Engineer: The target is a bacterial NIPSNAP protein, or possibly one domain of it: MGLRTLFLMGLYFFGYAAALGQRPVYQLRIYKLHAGNEQHFHKRFSEQCMPIMRRYGFDIVFTSESGEAGHKDFVYLLRWKDRDTQNAAWKRFLADPEWVEIKRVTAARWGDLVDEVQDRSLDLLPYTPKPSQVP

The starting nanobody is: QVQLVESGGGLVQAGGSLRLSCAASGYTSSIDVMGWYRQAPGKERELVAGIITEDGRTYYADSVKGRFTISRDNAKNTVYLQMNSLKPEDTAVYYCAAYRALRPPEFYWGQGTQVTVSS

In silico complex, binder last:
Amino acid sequence: MGLRTLFLMGLYFFGYAAALGQRPVYQLRIYKLHAGNEQHFHKRFSEQCMPIMRRYGFDIVFTSESGEAGHKDFVYLLRWKDRDTQNAAWKRFLADPEWVEIKRVTAARWGDLVDEVQDRSLDLLPYTPKPSQVP
Amino acid sequence: QVQLVESGGGLVQAGGSLRLSCAASGYTSSIDVMGWYRQAPGKERELVAGIITEDGRTYYADSVKGRFTISRDNAKNTVYLQMNSLKPEDTAVYYCAAYRALRPPEFYWGQGTQVTVSS
């Protein structure tokens, strides 16, 4: 085991220990979509919201939709390095003048796109399997 | 609690320049963004430019990029809009705005200043 190998093992172990000591924050967002506005919501989120969120370091793990016609929920998961990063990113995103204007314009044109927002902090469990790859 | 007073509007020939000023007074310590909006006759009010008080980052509408510059004098709680290469399409009432980034955002507005660009 050479010096180079010892350094790499040290870096790997140090990184693993840092990850255990600094737990990632997972944030689940559940939006009850306003019936009839689902397409307007999805267009705004995918085309405008997500690019602006990337400006502030949002790490979107997945986006999804659930429910039946007229009662759709939009569900997405965010991953954060820590709570300070999460709080700073949200503050900056919600203050972003472009995003604020997009919401104002779309509300004036279509009304509310979202009726209710739930926000849940999640702790990832140690037995969570790794994401599978699509062939 | 926040008062915004605009100045610098007027009539200008196409291709000309104007500089708008907005002085903020009152309880300004919680303002997250200051900026400029405009409203042309028969149209909705729209964002033109904004500046984030925390770090000075700026935003510009696509229609004014490269022509307009927003800046802020932190010592005087004043924002400026330098408008160059003006076009008749820039004719509007220009409003200074400030907001706290709450949910929903809490806005404060000036009374507006007219900018008219003749062809």

Analyst: Every structure and every effect on binding here is computed, not measured.

Engineer: Numbering sequentially along each chain, the first mutation is F107R in the binder's CDR3. The phenylalanine rests on the target's V100. What happens?

Analyst: By the model, this mutant is far less likely to bind, and it has no reliable placement on the target. A charged side chain is probably a poor substitute for an aromatic ring against valine. The starting design remains the baseline.

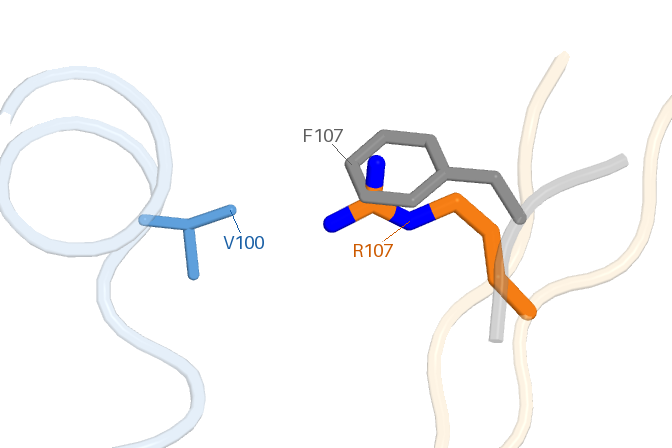
F107R beside the target's V100, with the old side chain gray, the new one orange and target residues blue. The close-ups each come from a single predicted structure, whose polar contacts are dashed; only those that persist from model to model count as bonds in the text.

Engineer: What about Y59H in CDR2, where the tyrosine lies against the target's P97 and E98?

Analyst: It is predicted to be severely damaging, leaving no convincing complex. Aromatic rings pack well on proline, and histidine's smaller, more polar ring may cover it too poorly.

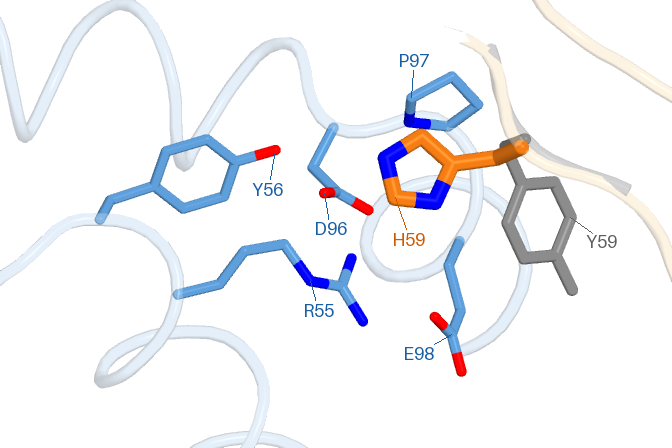
Y59H overlaid on the baseline pose, near target residues D96, P97 and E98.

Engineer: Next come D32E, E54R, R57D and A101P together. On the target, D32 grazes K91 and A95, E54 forms a salt bridge with R92, and A101 touches A95. R57 packs against Y56 and hydrogen-bonds to it, but sits near the like-charged R92.

Analyst: The model makes binding much less likely and settles on no pose. The mutant reverses charges in CDR2 and constrains the CDR3 backbone with proline, but the blame can't be assigned to any one mutation.

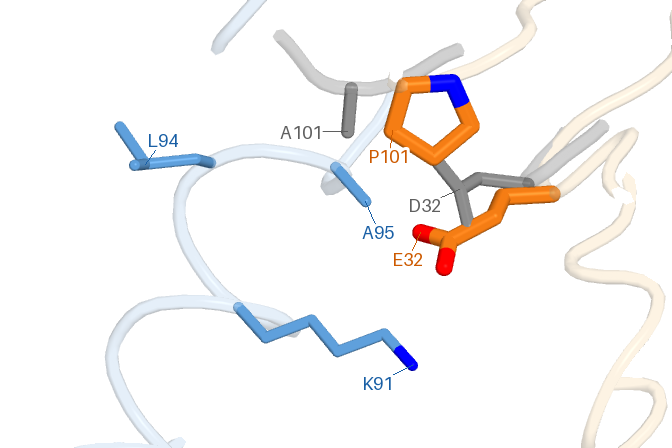
A101P and D32E overlaid on the baseline pose, with target residues K91, L94 and A95.

Engineer: Y59K puts a lysine where the ring meets the target's P97 and E98. How does that fare?

Analyst: The prediction is heavy damage, with no dependable binding geometry. Lysine could in principle pair with E98, but that apparently can't replace a broad ring against the proline.

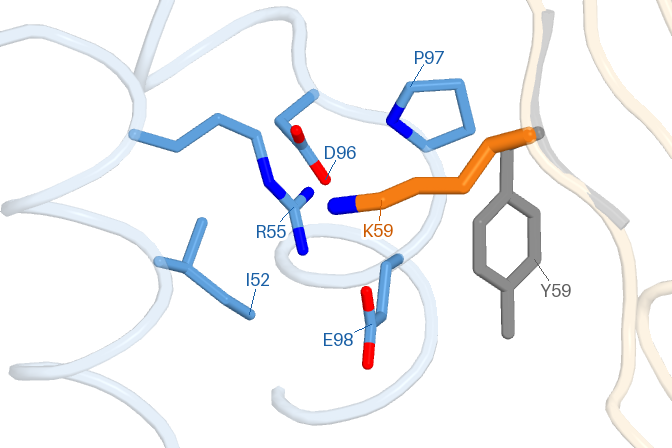
Y59K overlaid on the baseline pose, near target residues R55, P97 and E98.

Engineer: And Y59N, at that same contact with P97 and E98?

Analyst: Again the nanobody is far less likely to bind, by the model, and its position is uncertain. Asparagine can hydrogen-bond but is short, which fits the idea that tyrosine's size and flat face matter here.

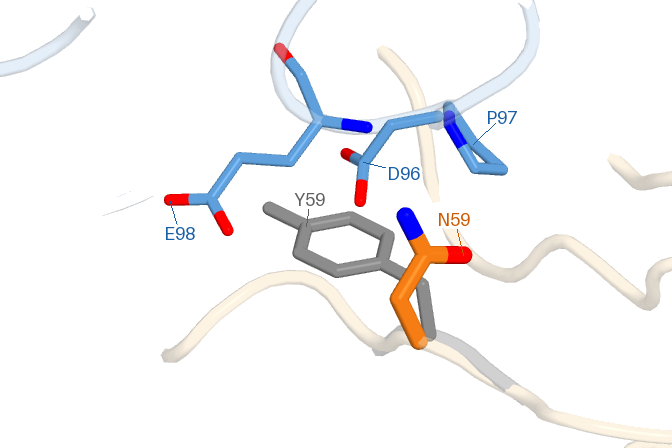
Y59N overlaid on the baseline pose, with target residues D96, P97 and E98.

Engineer: R57F replaces the CDR2 arginine that packs and hydrogen-bonds with the target's Y56, close to its R92. What is the result?

Analyst: It is predicted to be very damaging, and no trustworthy pose emerges. Phenylalanine removes the possible repulsion from R92, but it has no polar tip, which may be the greater loss.

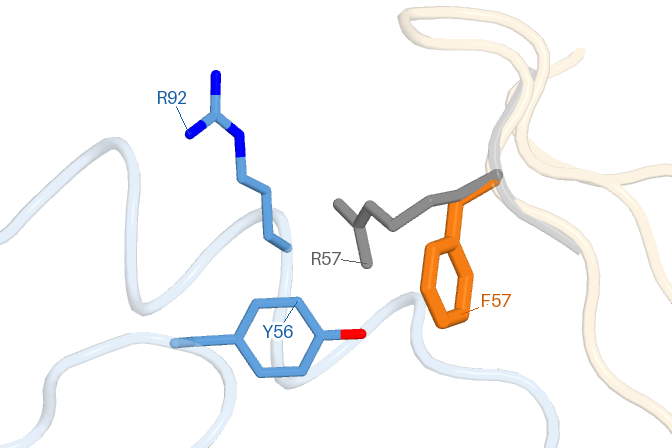
R57F overlaid on the baseline pose, beside target residues Y56 and R92.

Engineer: Now take E54R, R57Y, A101V and F107W. The old residues meet the target's R92, Y56, A95 and V100, respectively.

Analyst: This mutant is more likely to bind, by the model, and becomes the baseline. Binder R54 gives up the salt bridge and leans on K91, while Y57 only brushes R55, Y56, R92 and D96. V101 covers L94 as well as A95, and W107 spans V100 and R104.

Elsewhere, the binder's Y37 gains packing and a hydrogen bond with target E101, and its I52 reaches A95. Binder L47 loses its backbone hydrogen bond to E101, and Y99 loses its hold on A95. Fuller packing by the larger CDR3 side chains could explain the gain, though no mutation is isolated.

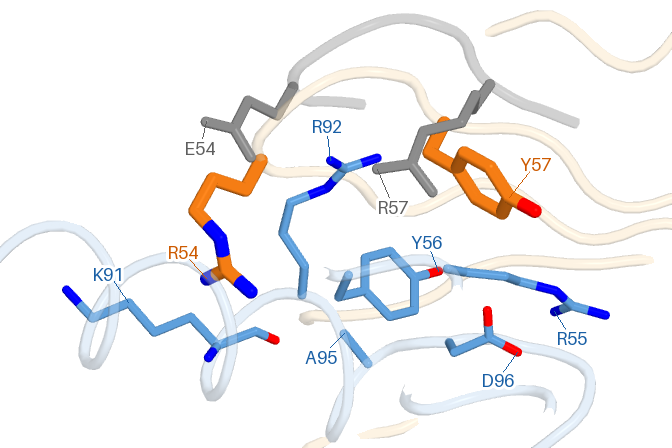
R57Y and E54R with target residues R55, Y56, K91 and R92.

Engineer: From that baseline, what do Y59R and Y99K do? Y59 sits on the target's P97 and E98, and Y99, in CDR3, on its V100.

Analyst: Together they are predicted to be highly damaging, with no credible complex. Both trade a packing ring for a flexible, charged chain. Given the earlier Y59 mutants, that position alone might account for it.

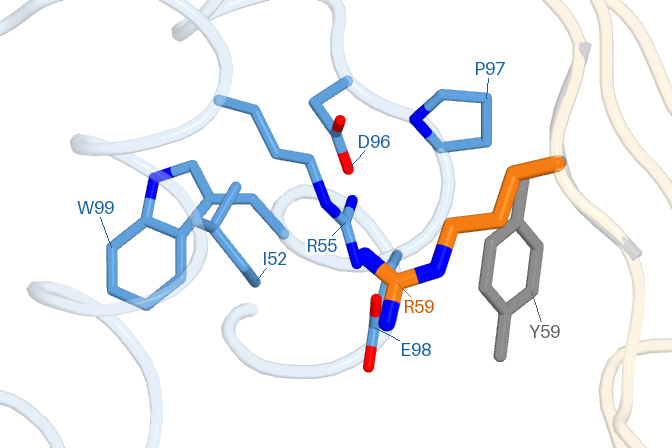
Y59R overlaid on the baseline pose, near target residues D96, P97 and E98.

Engineer: How about R54K with Y99G? The arginine leans on the target's K91, and the tyrosine on its V100.

Analyst: Binding becomes much less likely, by the model, and the nanobody adopts a different pose. K54 lies near the like-charged K91, and G99 makes only glancing contact with P97. Stripping the ring from V100 is a plausible cause, but the two effects can't be separated.

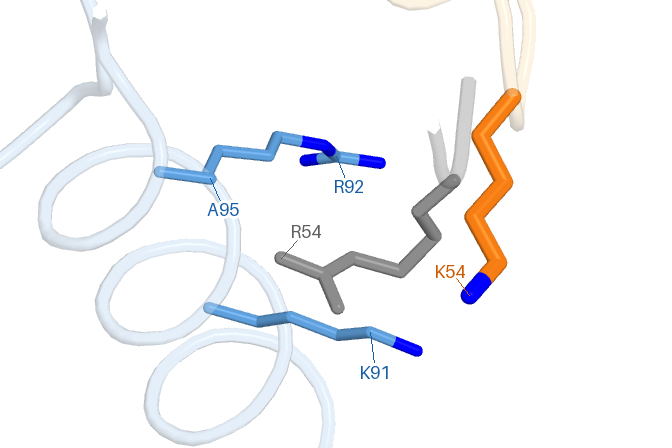
R54K with target residues K91, R92 and A95.

Engineer: I52R changes a CDR2 isoleucine that packs against the target's A95 and P97. What does the model say?

Analyst: It is predicted to be strongly advantageous, and this mutant is the new baseline. R52 hydrogen-bonds to the target's Y56 and to the backbone of R92, while packing along Y56, R92 and A95. Arginine's length probably lets it keep nonpolar contact while reaching polar partners that isoleucine can't use. The gain comes even though binder D55 loses a salt bridge to R92 and binder R54 now has its charge close to K91.

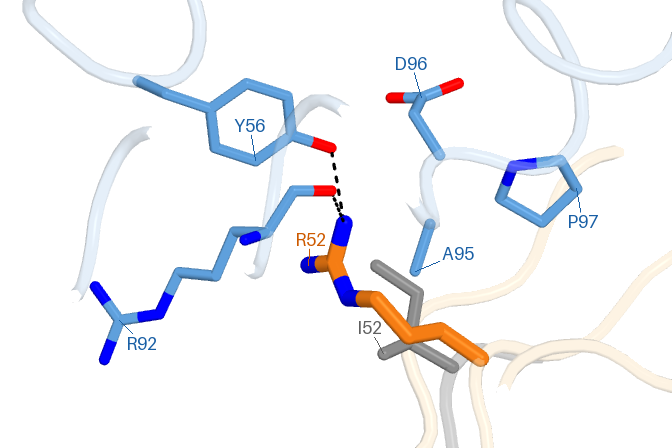
I52R among target residues Y56, R92, A95 and P97.

Engineer: The next mutant carries D32I, R54Q, Y59K and W107M. D32 skims the target's A95, R54 lies against K91, Y59 covers P97 and E98, and W107 covers V100 and R104.

Analyst: The model finds it far less likely to bind and can't place it reliably. Y59K was already damaging alone in the starting design, so this says little about the other mutations.

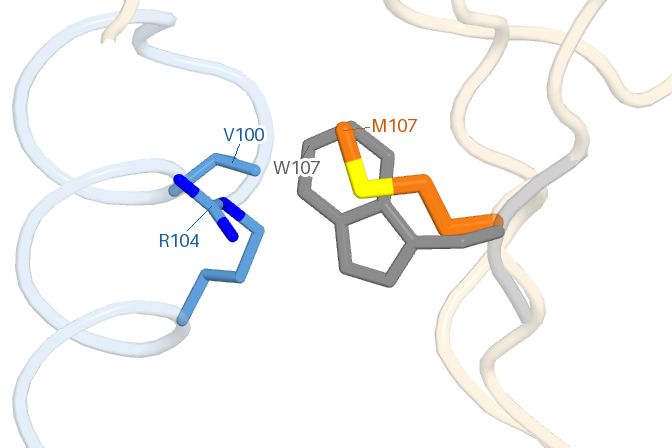
W107M overlaid on the baseline pose, with target residues V100 and R104.

Engineer: What about R103P? In the baseline, this CDR3 arginine has no persistent contact with the target.

Analyst: Severe damage is predicted, with no well-defined pose. The contacts don't explain it. Proline restricts the backbone and removes an amide hydrogen, so it may distort the loop that presents V101 and W107.

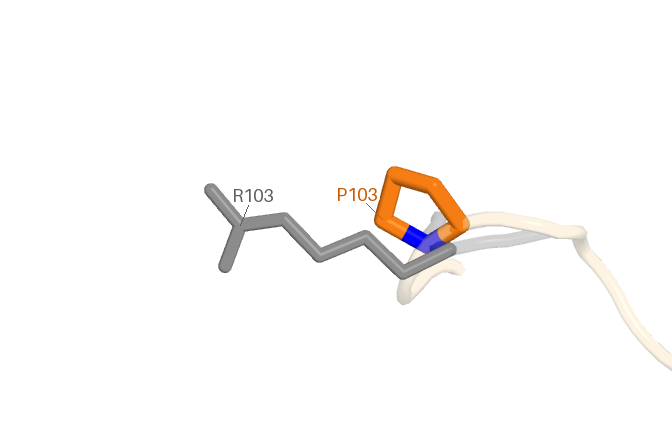
R103P overlaid on the baseline pose, with no target residue near enough to draw.

Engineer: Consider R52T, Y57F, Y59R and V101P. R52 engages the target's Y56, R92 and A95, while Y57 now hydrogen-bonds to R55 and rests on P97. Y59 meets P97 and E98, and V101 meets L94 and A95.

Analyst: This combination is much less likely to bind, by the model, and yields no convincing arrangement. Threonine lacks arginine's reach, phenylalanine lacks tyrosine's hydroxyl, and the ring at 59 is gone. Any of these, or the proline, could contribute.

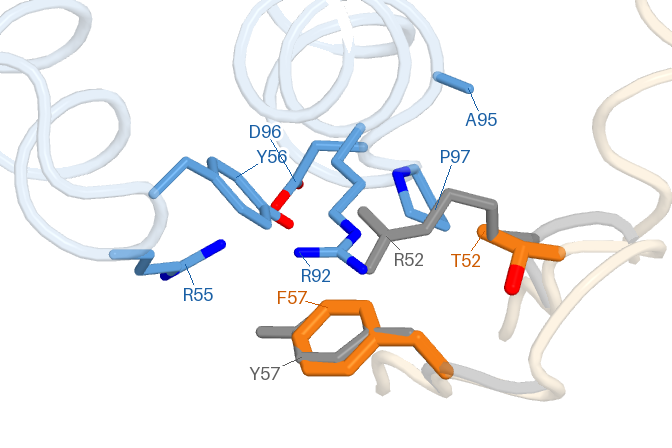
R52T and Y57F overlaid on the baseline pose, with target residues R55, Y56, R92 and P97.

Engineer: And Y57K alone, replacing the tyrosine that hydrogen-bonds to the target's R55 and packs on P97?

Analyst: It is predicted to be very damaging, and the pose is left unresolved. Lysine has a polar tip but no flat group to lay against the proline, and this position may need both.

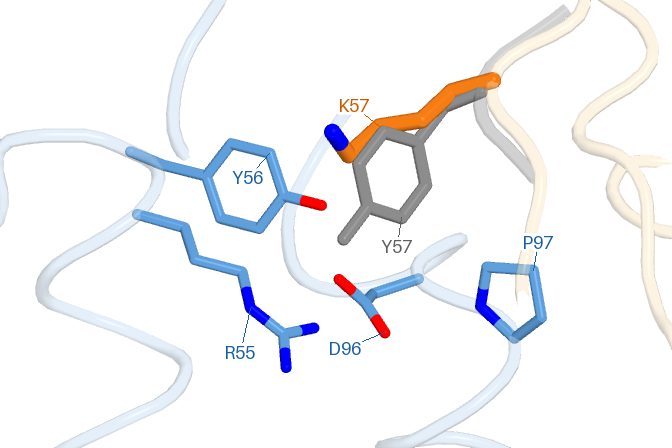
Y57K overlaid on the baseline pose, near target residues R55, Y56 and P97.

Engineer: Next are R54E and E106K. R54 packs against the target's K91 despite their like charges, and E106, in CDR3, makes no lasting target contact.

Analyst: The pair is predicted to be advantageous and is carried into the baseline. E54, the starting residue, keeps the packing on K91 and restores the salt bridge with R92. K106 still has no stable partner on the target. Matching an acid to this basic patch is the likelier explanation, although the mutations are only seen together.

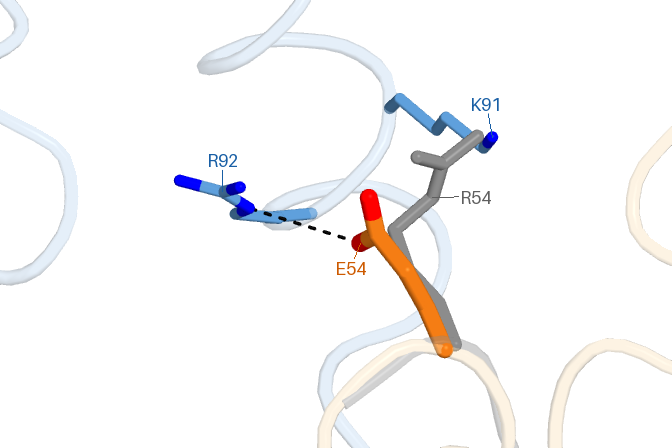
R54E beside target residues K91 and R92.

Engineer: What does Y57R do? The tyrosine currently hydrogen-bonds to the target's R55 and packs against both R55 and P97.

Analyst: It is predicted to be tolerated, with about the same prospect of binding, so the baseline keeps Y57. Arginine still packs on R55 and P97 and forms a salt bridge with D96, though it brings a like charge near R55. Binder R52 shifts its packing from R92 to P97, and Y59 reaches E101. Binder E54 loses its packing on K91, and framework R45 loses a backbone hydrogen bond to R104.

These gains and losses seem to cancel. Like tyrosine, arginine combines a flat group with hydrogen bonding, which may be why it is accepted where lysine and phenylalanine fare poorly.

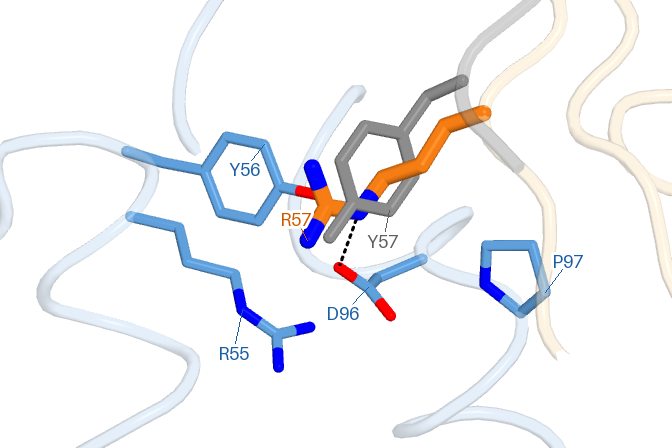
Y57R with target residues R55, Y56, D96 and P97.

Engineer: Now V33D, G50E, R52S and Y57D. V33, in CDR1, sits on the target's A95 and P97, and G50 just brushes P97. R52 holds Y56, R92 and A95, and Y57 holds R55 and P97.

Analyst: By the model, the chance of binding falls sharply, and no pose stands out. The mutant crowds acids around a nonpolar patch flanked by the target's D96 and E98, and it removes the long arginine at 52. Either could be costly.

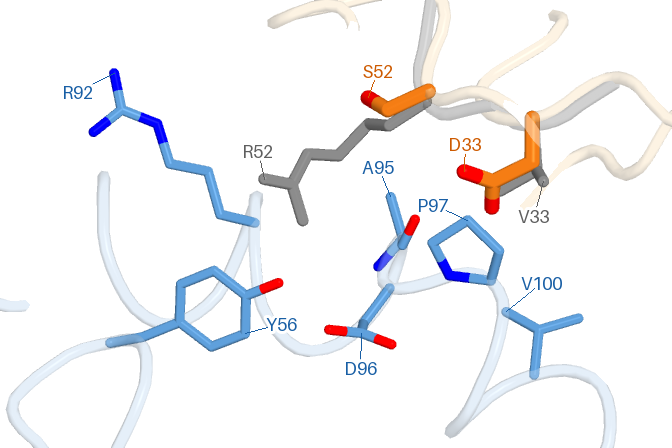
R52S and V33D overlaid on the baseline pose, with target residues Y56, R92, A95 and P97.

Engineer: And V33P, at that valine's contact with the target's A95 and P97?

Analyst: The model rates it about as likely to bind as the baseline, which stays unchanged. P33 keeps both contacts and adds V100. However, binder R45 loses its backbone hydrogen bond to R104, E54 slips off K91, and V101 slips off A95. A compact nonpolar side chain seems sufficient here.

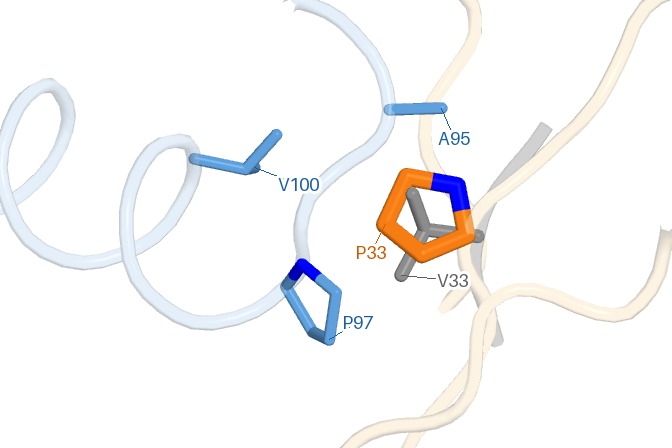
V33P against target residues A95, P97 and V100.

Engineer: Which design comes out best overall?

Analyst: The one carrying I52R, R57Y, A101V, E106K and F107W, with position 54 back at glutamate. It is predicted to be far more likely to bind than the start, and its modelled interface is confident.

Its sequence is: QVQLVESGGGLVQAGGSLRLSCAASGYTSSIDVMGWYRQAPGKERELVAGIRTEDGYTYYADSVKGRFTISRDNAKNTVYLQMNSLKPEDTAVYYCAAYRVLRPPKWYWGQGTQVTVSS

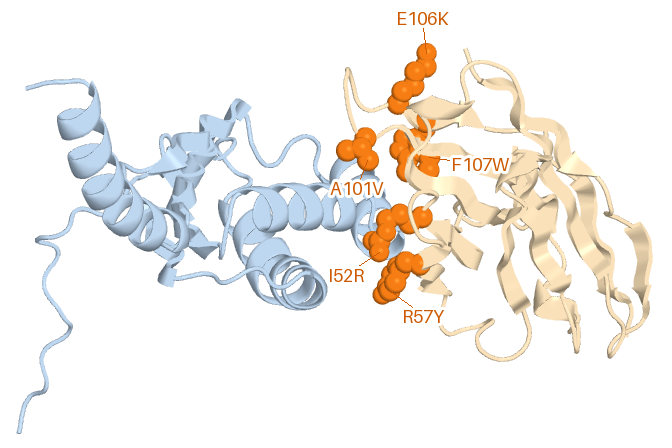
The whole final complex, with the target pale blue, the binder pale orange and side chains that differ from the start as orange spheres.

Engineer: So what does this target want from a binder?

Analyst: The predictions favor nonpolar cover over the target's helical L94, A95, P97 and V100, with polar contacts around it. That means tyrosine at binder position 59, a compact valine or proline at 33, and an aromatic ring at 107. V101 and Y99 add packing, though neither is changed alone.

The clearest single gain is arginine at 52, reaching the target's Y56 and R92 backbone. Position 57 suits a flat, hydrogen-bonding side chain, either tyrosine or arginine, and glutamate at 54 appears to suit K91 and R92. In the framework, Y37 and L47 meet target E101, and R45 meets R104.

The predictions argue against replacing Y59, putting arginine at 107, using lysine or phenylalanine at 57, and probably clustering acids around the target's P97. They also disfavor proline at binder position 103, even though the arginine it replaces has no steady contact with the target.